How does a small protein grip a surface where greasy side chains lie among acids and the bare backbone of glycines? That is the problem posed by this site on the nitroimidazole reductase NimA from Intrasporangiaceae, a member of the pyridoxamine 5'-phosphate oxidase superfamily. Our binder is a nanobody. All the structures and outcomes here are computed rather than measured, and real binding may differ.

Here is the target: MERIQPLSTEECLQLLSTSSVGRIAVTRDALPIILPVNYALDGGSVLIRTTDGAILRAARAGGAVVAFEVDNLDESTMTGWSVLITGTLREVTAVSAVLRAEQLPLAPWAGGDRRHFVRITPGILSGRRVLAEEVVASQHASH

And here is the starting nanobody: QVQLQESGGGLVQPGGSLRLSCAASGTSIKNYIMGWYRQAPGKERELVASIFQNGNTDYAESVEGRFTISRDNVKNTLYLQMNSLKPEDTAMYYCRDLLGGSWGQGTQVTVSS

In silico complex, binder last:
Amino acid sequence: MERIQPLSTEECLQLLSTSSVGRIAVTRDALPIILPVNYALDGGSVLIRTTDGAILRAARAGGAVVAFEVDNLDESTMTGWSVLITGTLREVTAVSAVLRAEQLPLAPWAGGDRRHFVRITPGILSGRRVLAEEVVASQHASH
Amino acid sequence: QVQLQESGGGLVQPGGSLRLSCAASGTSIKNYIMGWYRQAPGKERELVASIFQNGNTDYAESVEGRFTISRDNVKNTLYLQMNSLKPEDTAMYYCRDLLGGSWGQGTQVTVSS
């Protein structure tokens, strides 16, 4: 068996639903920026509570394409999983959508009086699982 | 509260075709990643096809090239076109958003020679 196994779309969504912190990659001034964010799933989309900044500027630019990544990796065993979303980032502006978003378990990461929500609508969803026992067996075969 | 009703199953000979429908109410399916699952007797449910909000689709290897998932956002209805059916496709078929909770009654597809 391969050490790295692809995850199905359903497995990716199940894993995403078990976590609350991920990383968003956005472009700021032609440069890539990676930011940790608290997130929740809503209908398979990623919902992020954020304050003004690079994320909001990207969301307001009319559907910027972003990457979003979540993982759970154990460095001592070199095992775990990762999930990657490539999708479109937009600010949540409709009043009913904002009210629904405020009911999700999104802790404010930074202080501030204003609450802004952005949504990543996935276009590509992929994931990988890293297995330990096949890697150990392969290394012994080269001995 | 999302309610989903599957239909379109039946008995068909190998090589035949069926089109399944999933009528949704209580929300717009365009806002979800939707999928078709199947469960053969004595087996786990498996996802066979999914469609993303942007229209991208994904298929299990066992059905790729034979099954087509689609949706009509005006009718709020999800479809599964099944061609070149095989006895191994015999199962109860269900639609659901991929993070949804409860299952409907499903629609039975039986492929027998």
């Amino acid at each position: 068996m391969e050490r790295i196994q692809p995850l199905s779309t359903e497995e990716c969504l199940q894993l995403l639903s078990t976590s609350s912190v991920g990383r968003i990659a956005v472009t700021r001034d032609a440069l890539p920026i990676i930011l940790p964010v608290n997130y929740a799933l809503d209908g398979g989309s990623v919902l992020i509570r954020t304050t003004d900044g690079a994320i909001l500027r990207a969301a307001r630019a009319g559907g910027a394409v972003v990457a979003f990544e979540v993982d759970n990796l154990d460095e001592s065993t070199m095992t775990g999983w990762s999930v990657l979303i490539t999708g479109t980032l937009r600010e949540v502006t409709a009043v009913s959508a904002v009210l629904r978003a405020e009911q999700l378990p999104l802790a404010p990461w930074a202080g501030g009086d204003r609450r802004h929500f952005v949504r990543i609508t996935p276009g590509i969803l992929s994931g990988r699982r890293v297995l330990a026992e096949e890697v150990v067996a392969s290394q012994h075969a080269s001995h | 509260q999302v309610q989903l009703q599957e239909s379109g199953g039946g008995l068909v000979q190998p090589g035949g075709s069926l089109r399944l429908s999933c009528a949704a109410s209580g929300t717009s399916i365009k806002n979800y990643i939707m999928g078709w699952y199947r469960q053969a007797p004595g087996k786990e449910r498996e996802l066979v096809a999914s469609i993303f909000q942007n229209g991208n689709t994904d298929y299990a290897e066992s059905v790729e090239g034979r099954f087509t998932i689609s949706r009509d956002n005006v009718k709020n209805t999800l479809y599964l076109q099944m061609n070149s059916l095989k006895p191994e496709d015999t199962a109860m078929y269900y639609c659901r958003d991929l993070l949804g909770g409860s299952w409907g009654q499903g629609t039975q597809v039986t492929v027998s020679s």

We number sequentially along each chain, without an antibody scheme. In the starting model, Ile33 in the binder's CDR1, Phe52 in CDR2, and Leu98 and Leu99 in CDR3 cover a patch that includes the target's Leu13, Leu41, Pro122 and Leu125. The binder's Tyr37 and Arg96 engage the target's Glu10. Each variant is compared with the best design so far, which we call the reference.

We begin with Tyr32Trp in the binder's CDR1, which weakens predicted binding. The tyrosine rests against the target's Gly43, in a loop, whereas with tryptophan the model cannot place the binder reliably. Perhaps the larger ring is hard to accommodate in this setting. We keep the starting design.

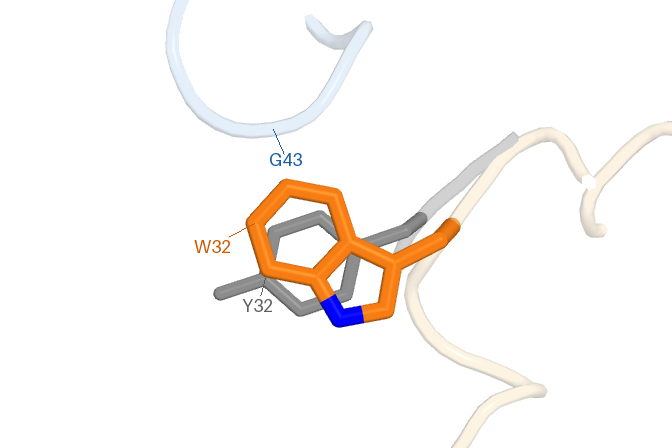
Tyr32Trp beside the target's Gly43, with the old side chain gray, the new one orange and the target blue. In every panel, a dashed line is a polar contact in that particular model; the text counts only contacts that most of the models share.

If Asn56Arg is engineered into CDR2, the target is expected to find the binder a tighter partner. Both side chains hydrogen-bond to the backbone of the target's Gly123, so the contacts do not explain the gain. This variant becomes the reference.

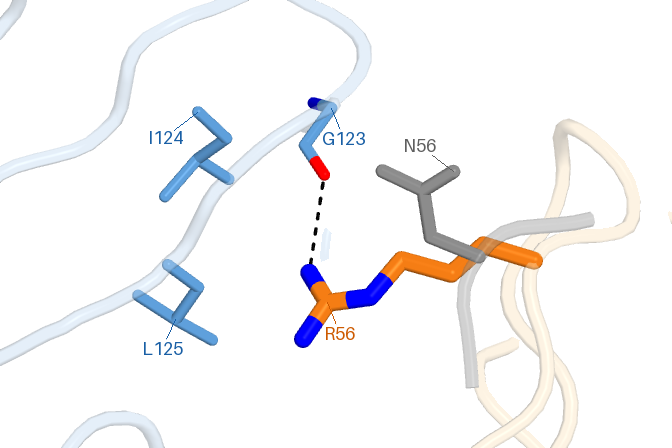
Asn56Arg with the target's Gly123, Ile124 and Leu125.

With Gln53Gly, also in CDR2, the binder is predicted to bind more strongly. Glutamine's hydrogen bonds to the target's Ser45 and Gly43 backbone disappear, and glycine only grazes the target's Thr121 and Pro122. But look at CDR1: the binder's Asn31 now lies against the target's Arg119 and hydrogen-bonds to its Thr121, while the binder's Tyr32 bonds to the target's Asp42. Removing a side chain may let the neighbouring loop settle closer. We carry Gly53 forward with Arg56.

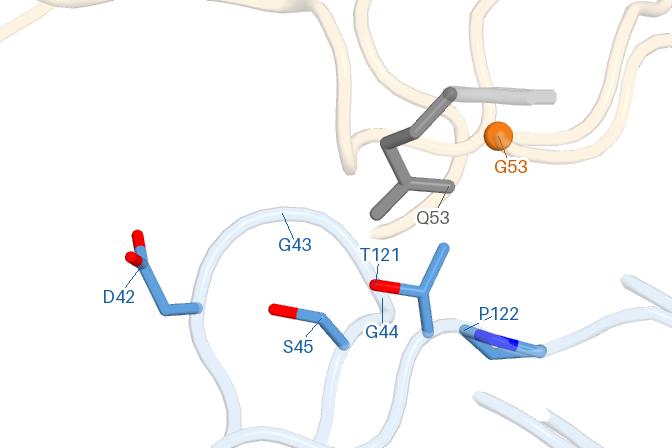
Gln53Gly with the target's Asp42 through Ser45, Thr121 and Pro122.

Tyr32His appears, in the prediction, to compromise binding severely. Tyrosine lies across the target's Asp42 and Gly43 and hydrogen-bonds to that aspartate; histidine yields no dependable arrangement of the complex. Its smaller, more polar ring may lack both the reach and the surface.

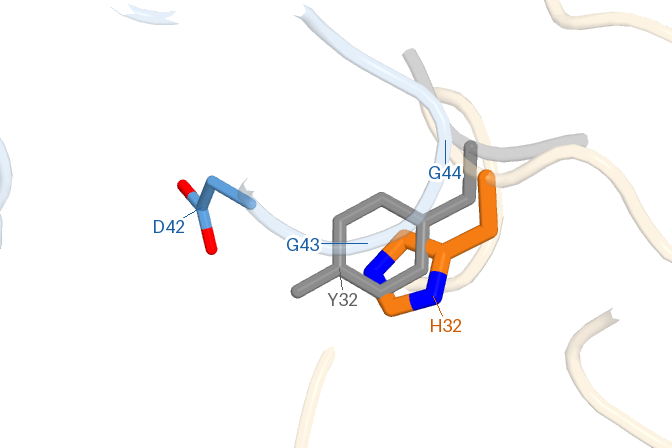
Tyr32His with the target's Asp42, Gly43 and Gly44.

According to the model, Phe52Ser in CDR2 greatly decreases binding. Phenylalanine covers the target's Pro122 and Leu125, and with serine the binder's position becomes uncertain. A small hydroxyl side chain is presumably poor cover for these nonpolar strand residues.

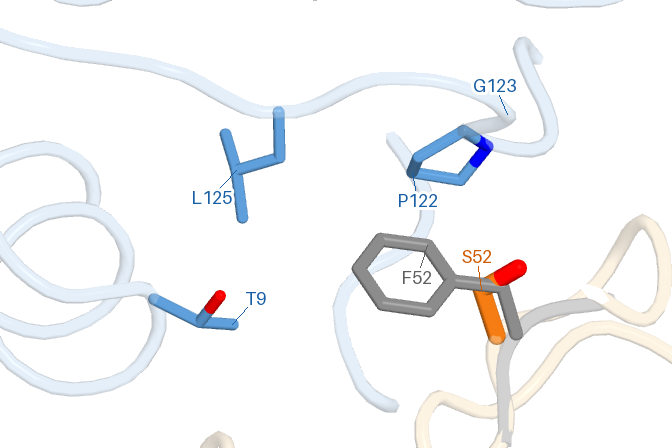
Phe52Ser, laid onto the earlier design's pose, with the target's Thr9, Pro122, Gly123 and Leu125.

Next comes the reversal Arg56Asn, which weakens predicted binding. In the current reference, arginine only brushes the target's Gly123, Ile124 and Leu125, while asparagine sits against Gly123 and hydrogen-bonds to its backbone. The closer contact belongs to the poorer design, so the preference is unexplained. Arg56 stays.

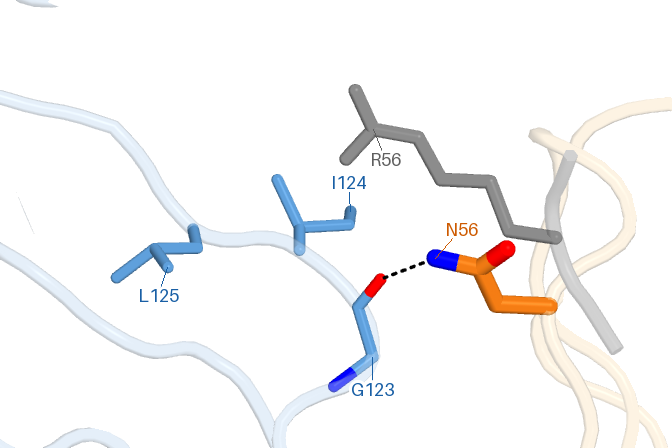
Arg56Asn with the target's Gly123, Ile124 and Leu125.

Put Gly53Tyr into the binder, and the target is expected to find it a far looser partner. Glycine sits just within reach of the target's Thr121 and Pro122; with tyrosine, no convincing complex emerges. There is probably too little room for a ring, which fits the gain from removing glutamine.

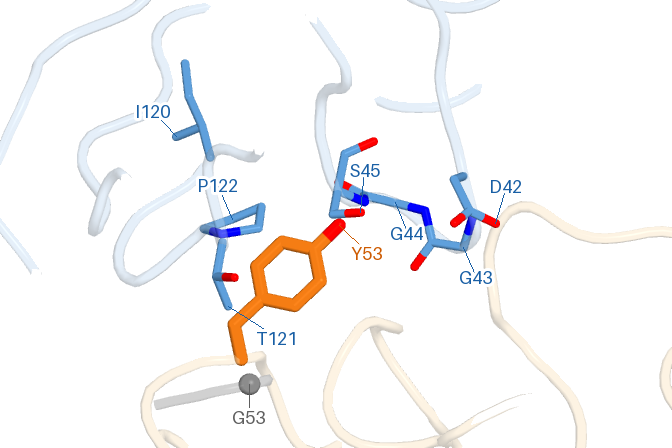
Gly53Tyr, laid onto the earlier design's pose, with target residues including Gly43, Ser45, Thr121 and Pro122.

If CDR3 takes the substitution Leu99Arg, the binder is predicted to bind much less strongly. Leucine meets the target's Leu41, a simple pairing of hydrocarbons, and the arginine variant cannot be placed with confidence. The likely cost is bringing a charge into a nonpolar contact.

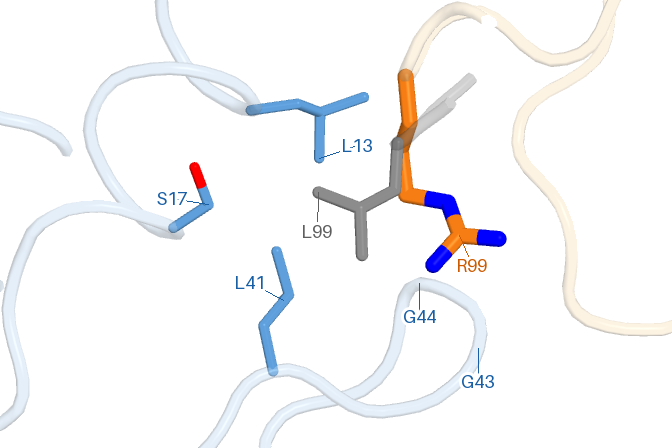
Leu99Arg with target residues including Leu13, Ser17 and Leu41.

Tyr32Trp, tried on the present reference, appears to boost modelled binding. Tyrosine's hydrogen bond to the target's Asp42 goes, but tryptophan still covers the target's Asp42 and Gly43 and extends to its Arg100. This same substitution hurt the starting design. Since then the binder has acquired Arg56 and Gly53, and the new CDR1 contacts that came with glycine suggest a better seat for the large ring, though no variant separates their roles here. Trp32 joins the reference.

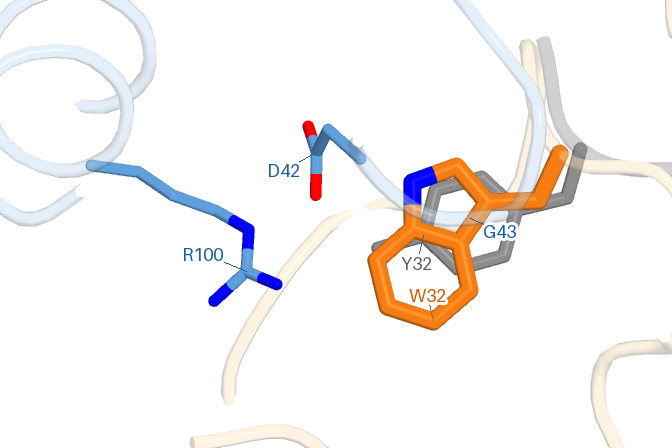
Tyr32Trp with the target's Asp42, Gly43 and Arg100.

According to the model, Asn54Thr in CDR2 leaves binding about the same. Asparagine skims the target's Thr121, Pro122 and Gly123, while threonine rests more fully on Thr121 and Gly123. That extra contact brings no clear benefit, so we keep Asn54.

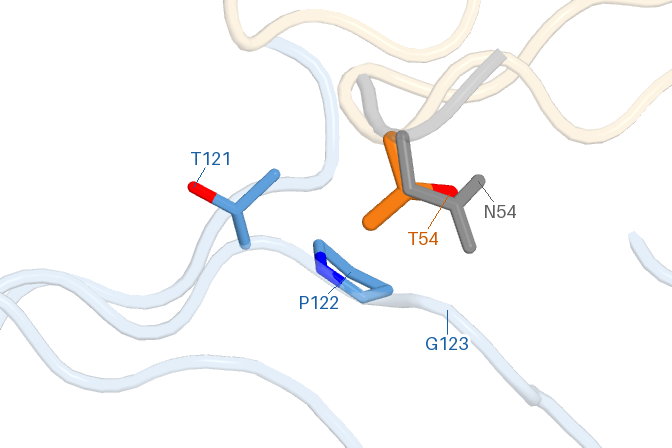
Asn54Thr with the target's Thr121, Pro122 and Gly123.

Now Gly53Phe, which sharply weakens predicted binding. Glycine makes only glancing contact with the target's Thr121, and phenylalanine leaves the complex without a reliable geometry. Rings with and without a hydroxyl have now fared alike, which points to bulk, or perhaps to a backbone shape that glycine adopts more easily.

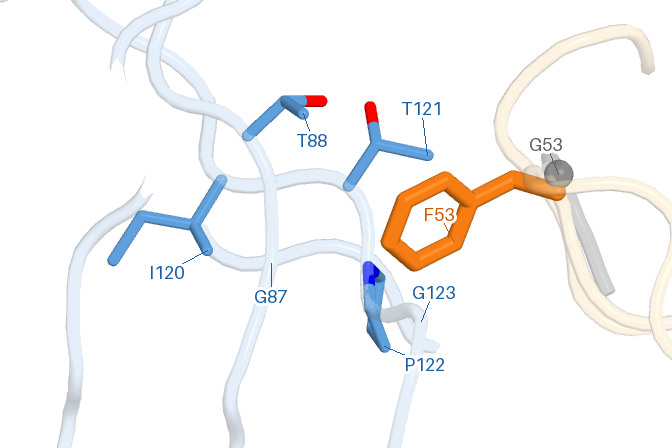
Gly53Phe, laid onto the earlier design's pose, with target residues including Ile120, Thr121 and Pro122.

If Trp32Asn is built into CDR1, the binder is expected to be a much looser partner. Tryptophan spans the target's Asp42, Gly43 and Arg100, whereas asparagine gives no trustworthy placement. A short amide can make hydrogen bonds, but it probably cannot replace that broad, flat surface.

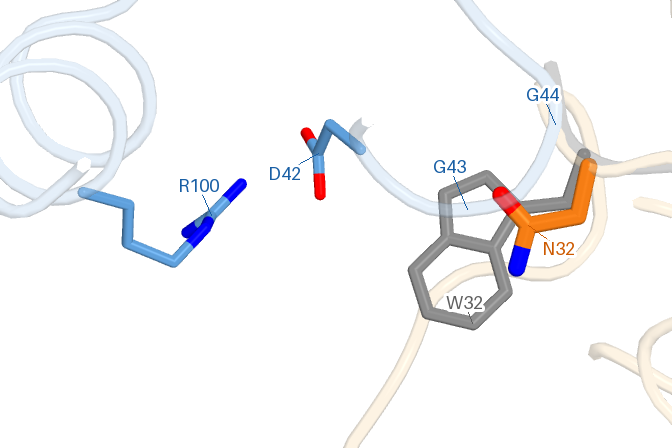
Trp32Asn with the target's Asp42, Gly43, Gly44 and Arg100.

With Lys30Glu in CDR1, the binder is predicted to hold the target more strongly. Neither residue keeps a steady contact with the target, so direct contacts offer no explanation. Reversing the charge might act at a distance or influence the loop's shape. Glu30 is carried forward.

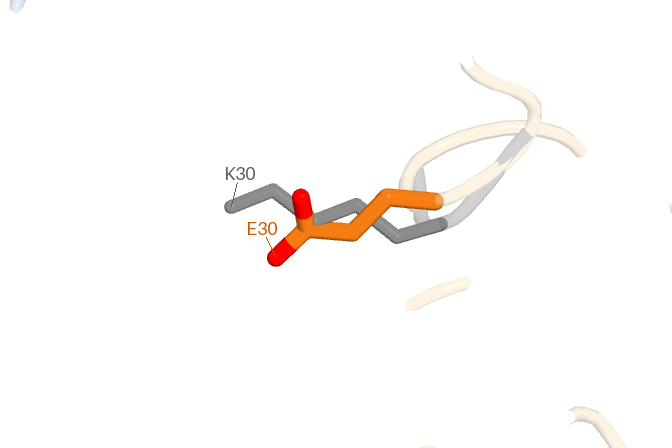
Lys30Glu, with no target residue close enough to be drawn.

Phe52Leu appears to compromise computed binding. Phenylalanine lies on the target's Pro122 and Leu125; leucine keeps Pro122 but trades Leu125 for Gly123 and Ile124, and the binder's Asn31 gains packing against the target's Thr121. The loss is milder than with serine, suggesting that a nonpolar side chain does part of the job and the aromatic ring does it better.

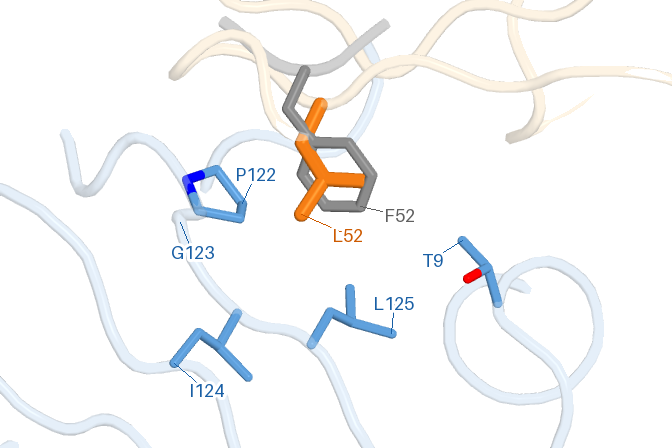
Phe52Leu with the target's Thr9 and Pro122 through Leu125.

In the model, Leu98Pro in CDR3 greatly decreases binding. Leucine leans on Thr9 and Glu10 in a target helix, while proline meets that helix at Leu13. The effects spread: the binder's Tyr37 loses its packing against the target's Glu10, and the binder's Leu99 exchanges a backbone hydrogen bond to the target's Gln14 for simple contact. Proline's constrained backbone probably reshapes the loop.

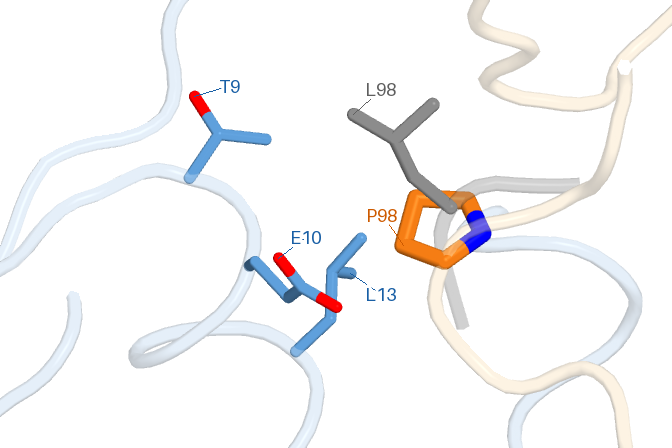
Leu98Pro with the target's Thr9, Glu10 and Leu13.

Back in CDR1, Trp32Gln weakens predicted binding by a wide margin. In this reference, tryptophan covers the target's Asp42 and Gly43 and hydrogen-bonds to both the side chain and backbone of Asp42. Glutamine retains only the Gly43 contact, and the binder's Ile33 loses its backbone hydrogen bond to that glycine. The ring may therefore help hold its neighbour in place too.

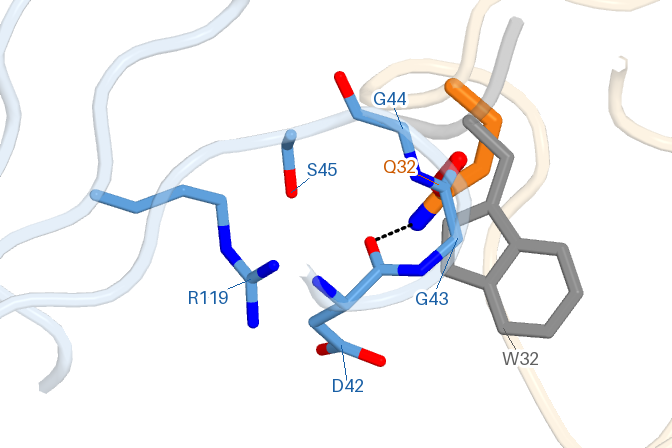
Trp32Gln with the target's Asp42 through Ser45 and Arg119.

If Trp32Tyr restores the original residue, the target is expected to find the binder a looser partner. Tyrosine still covers the target's Asp42 and Gly43, and hydrogen-bonds to its Asp42 and Arg100. However, the bond to the Asp42 backbone is lost, as is the one from the binder's Leu99 backbone to the target's Gln14. Tryptophan seems to seat this version of the binder better, and it stays.

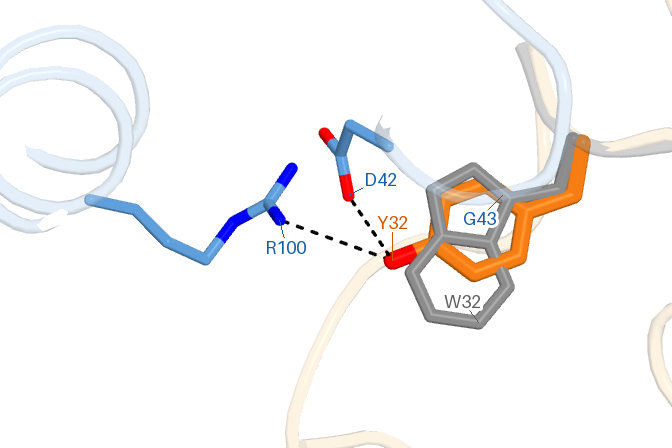
Trp32Tyr with the target's Asp42, Gly43 and Arg100.

The best design overall thus carries Lys30Glu, Tyr32Trp, Gln53Gly and Asn56Arg. Its predicted binding is far better than that of the starting nanobody, and its interface is modelled with confidence.

Here is its sequence: QVQLQESGGGLVQPGGSLRLSCAASGTSIENWIMGWYRQAPGKERELVASIFGNGRTDYAESVEGRFTISRDNVKNTLYLQMNSLKPEDTAMYYCRDLLGGSWGQGTQVTVSS

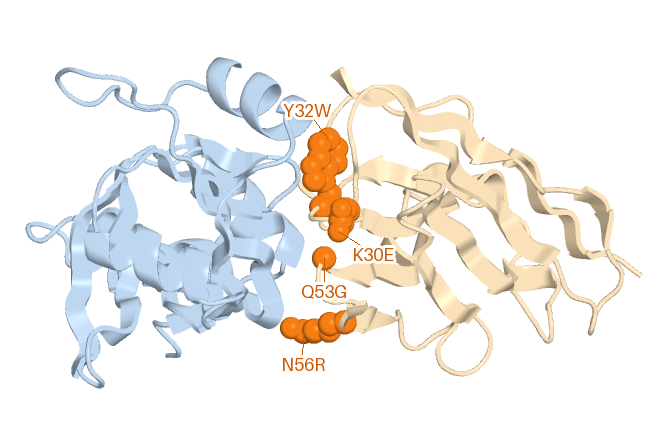
The whole final complex, with the target pale blue, the binder pale orange and the side chains that differ from the start as orange spheres.

So what does this target want? The predictions favor a large aromatic side chain at binder position 32, over the target's Asp42 and Gly43. Tryptophan is the best tried once Gly53 and Arg56 are present, although tyrosine does better in the starting design. They favor glycine at 53, phenylalanine at 52 against the target's Pro122 and Leu125, and leucines at 98 and 99 against the target's helix and Leu41. They also favor arginine at 56 and glutamate at 30, for reasons the contacts leave open.

The binder's Asn31, Ile33 and framework Tyr37 support the modelled interface, hydrogen-bonding to the target's Thr121, Gly43 and Glu10 respectively, but no variant tests them. Position 54 accepts asparagine or threonine about equally.

The predictions disfavor smaller polar side chains at 32, rings at 53, loss of the ring at 52, proline at 98 and arginine at 99. And they suggest judging each substitution in its setting, because a residue that fits poorly in one design may fit well once the binder has changed around it.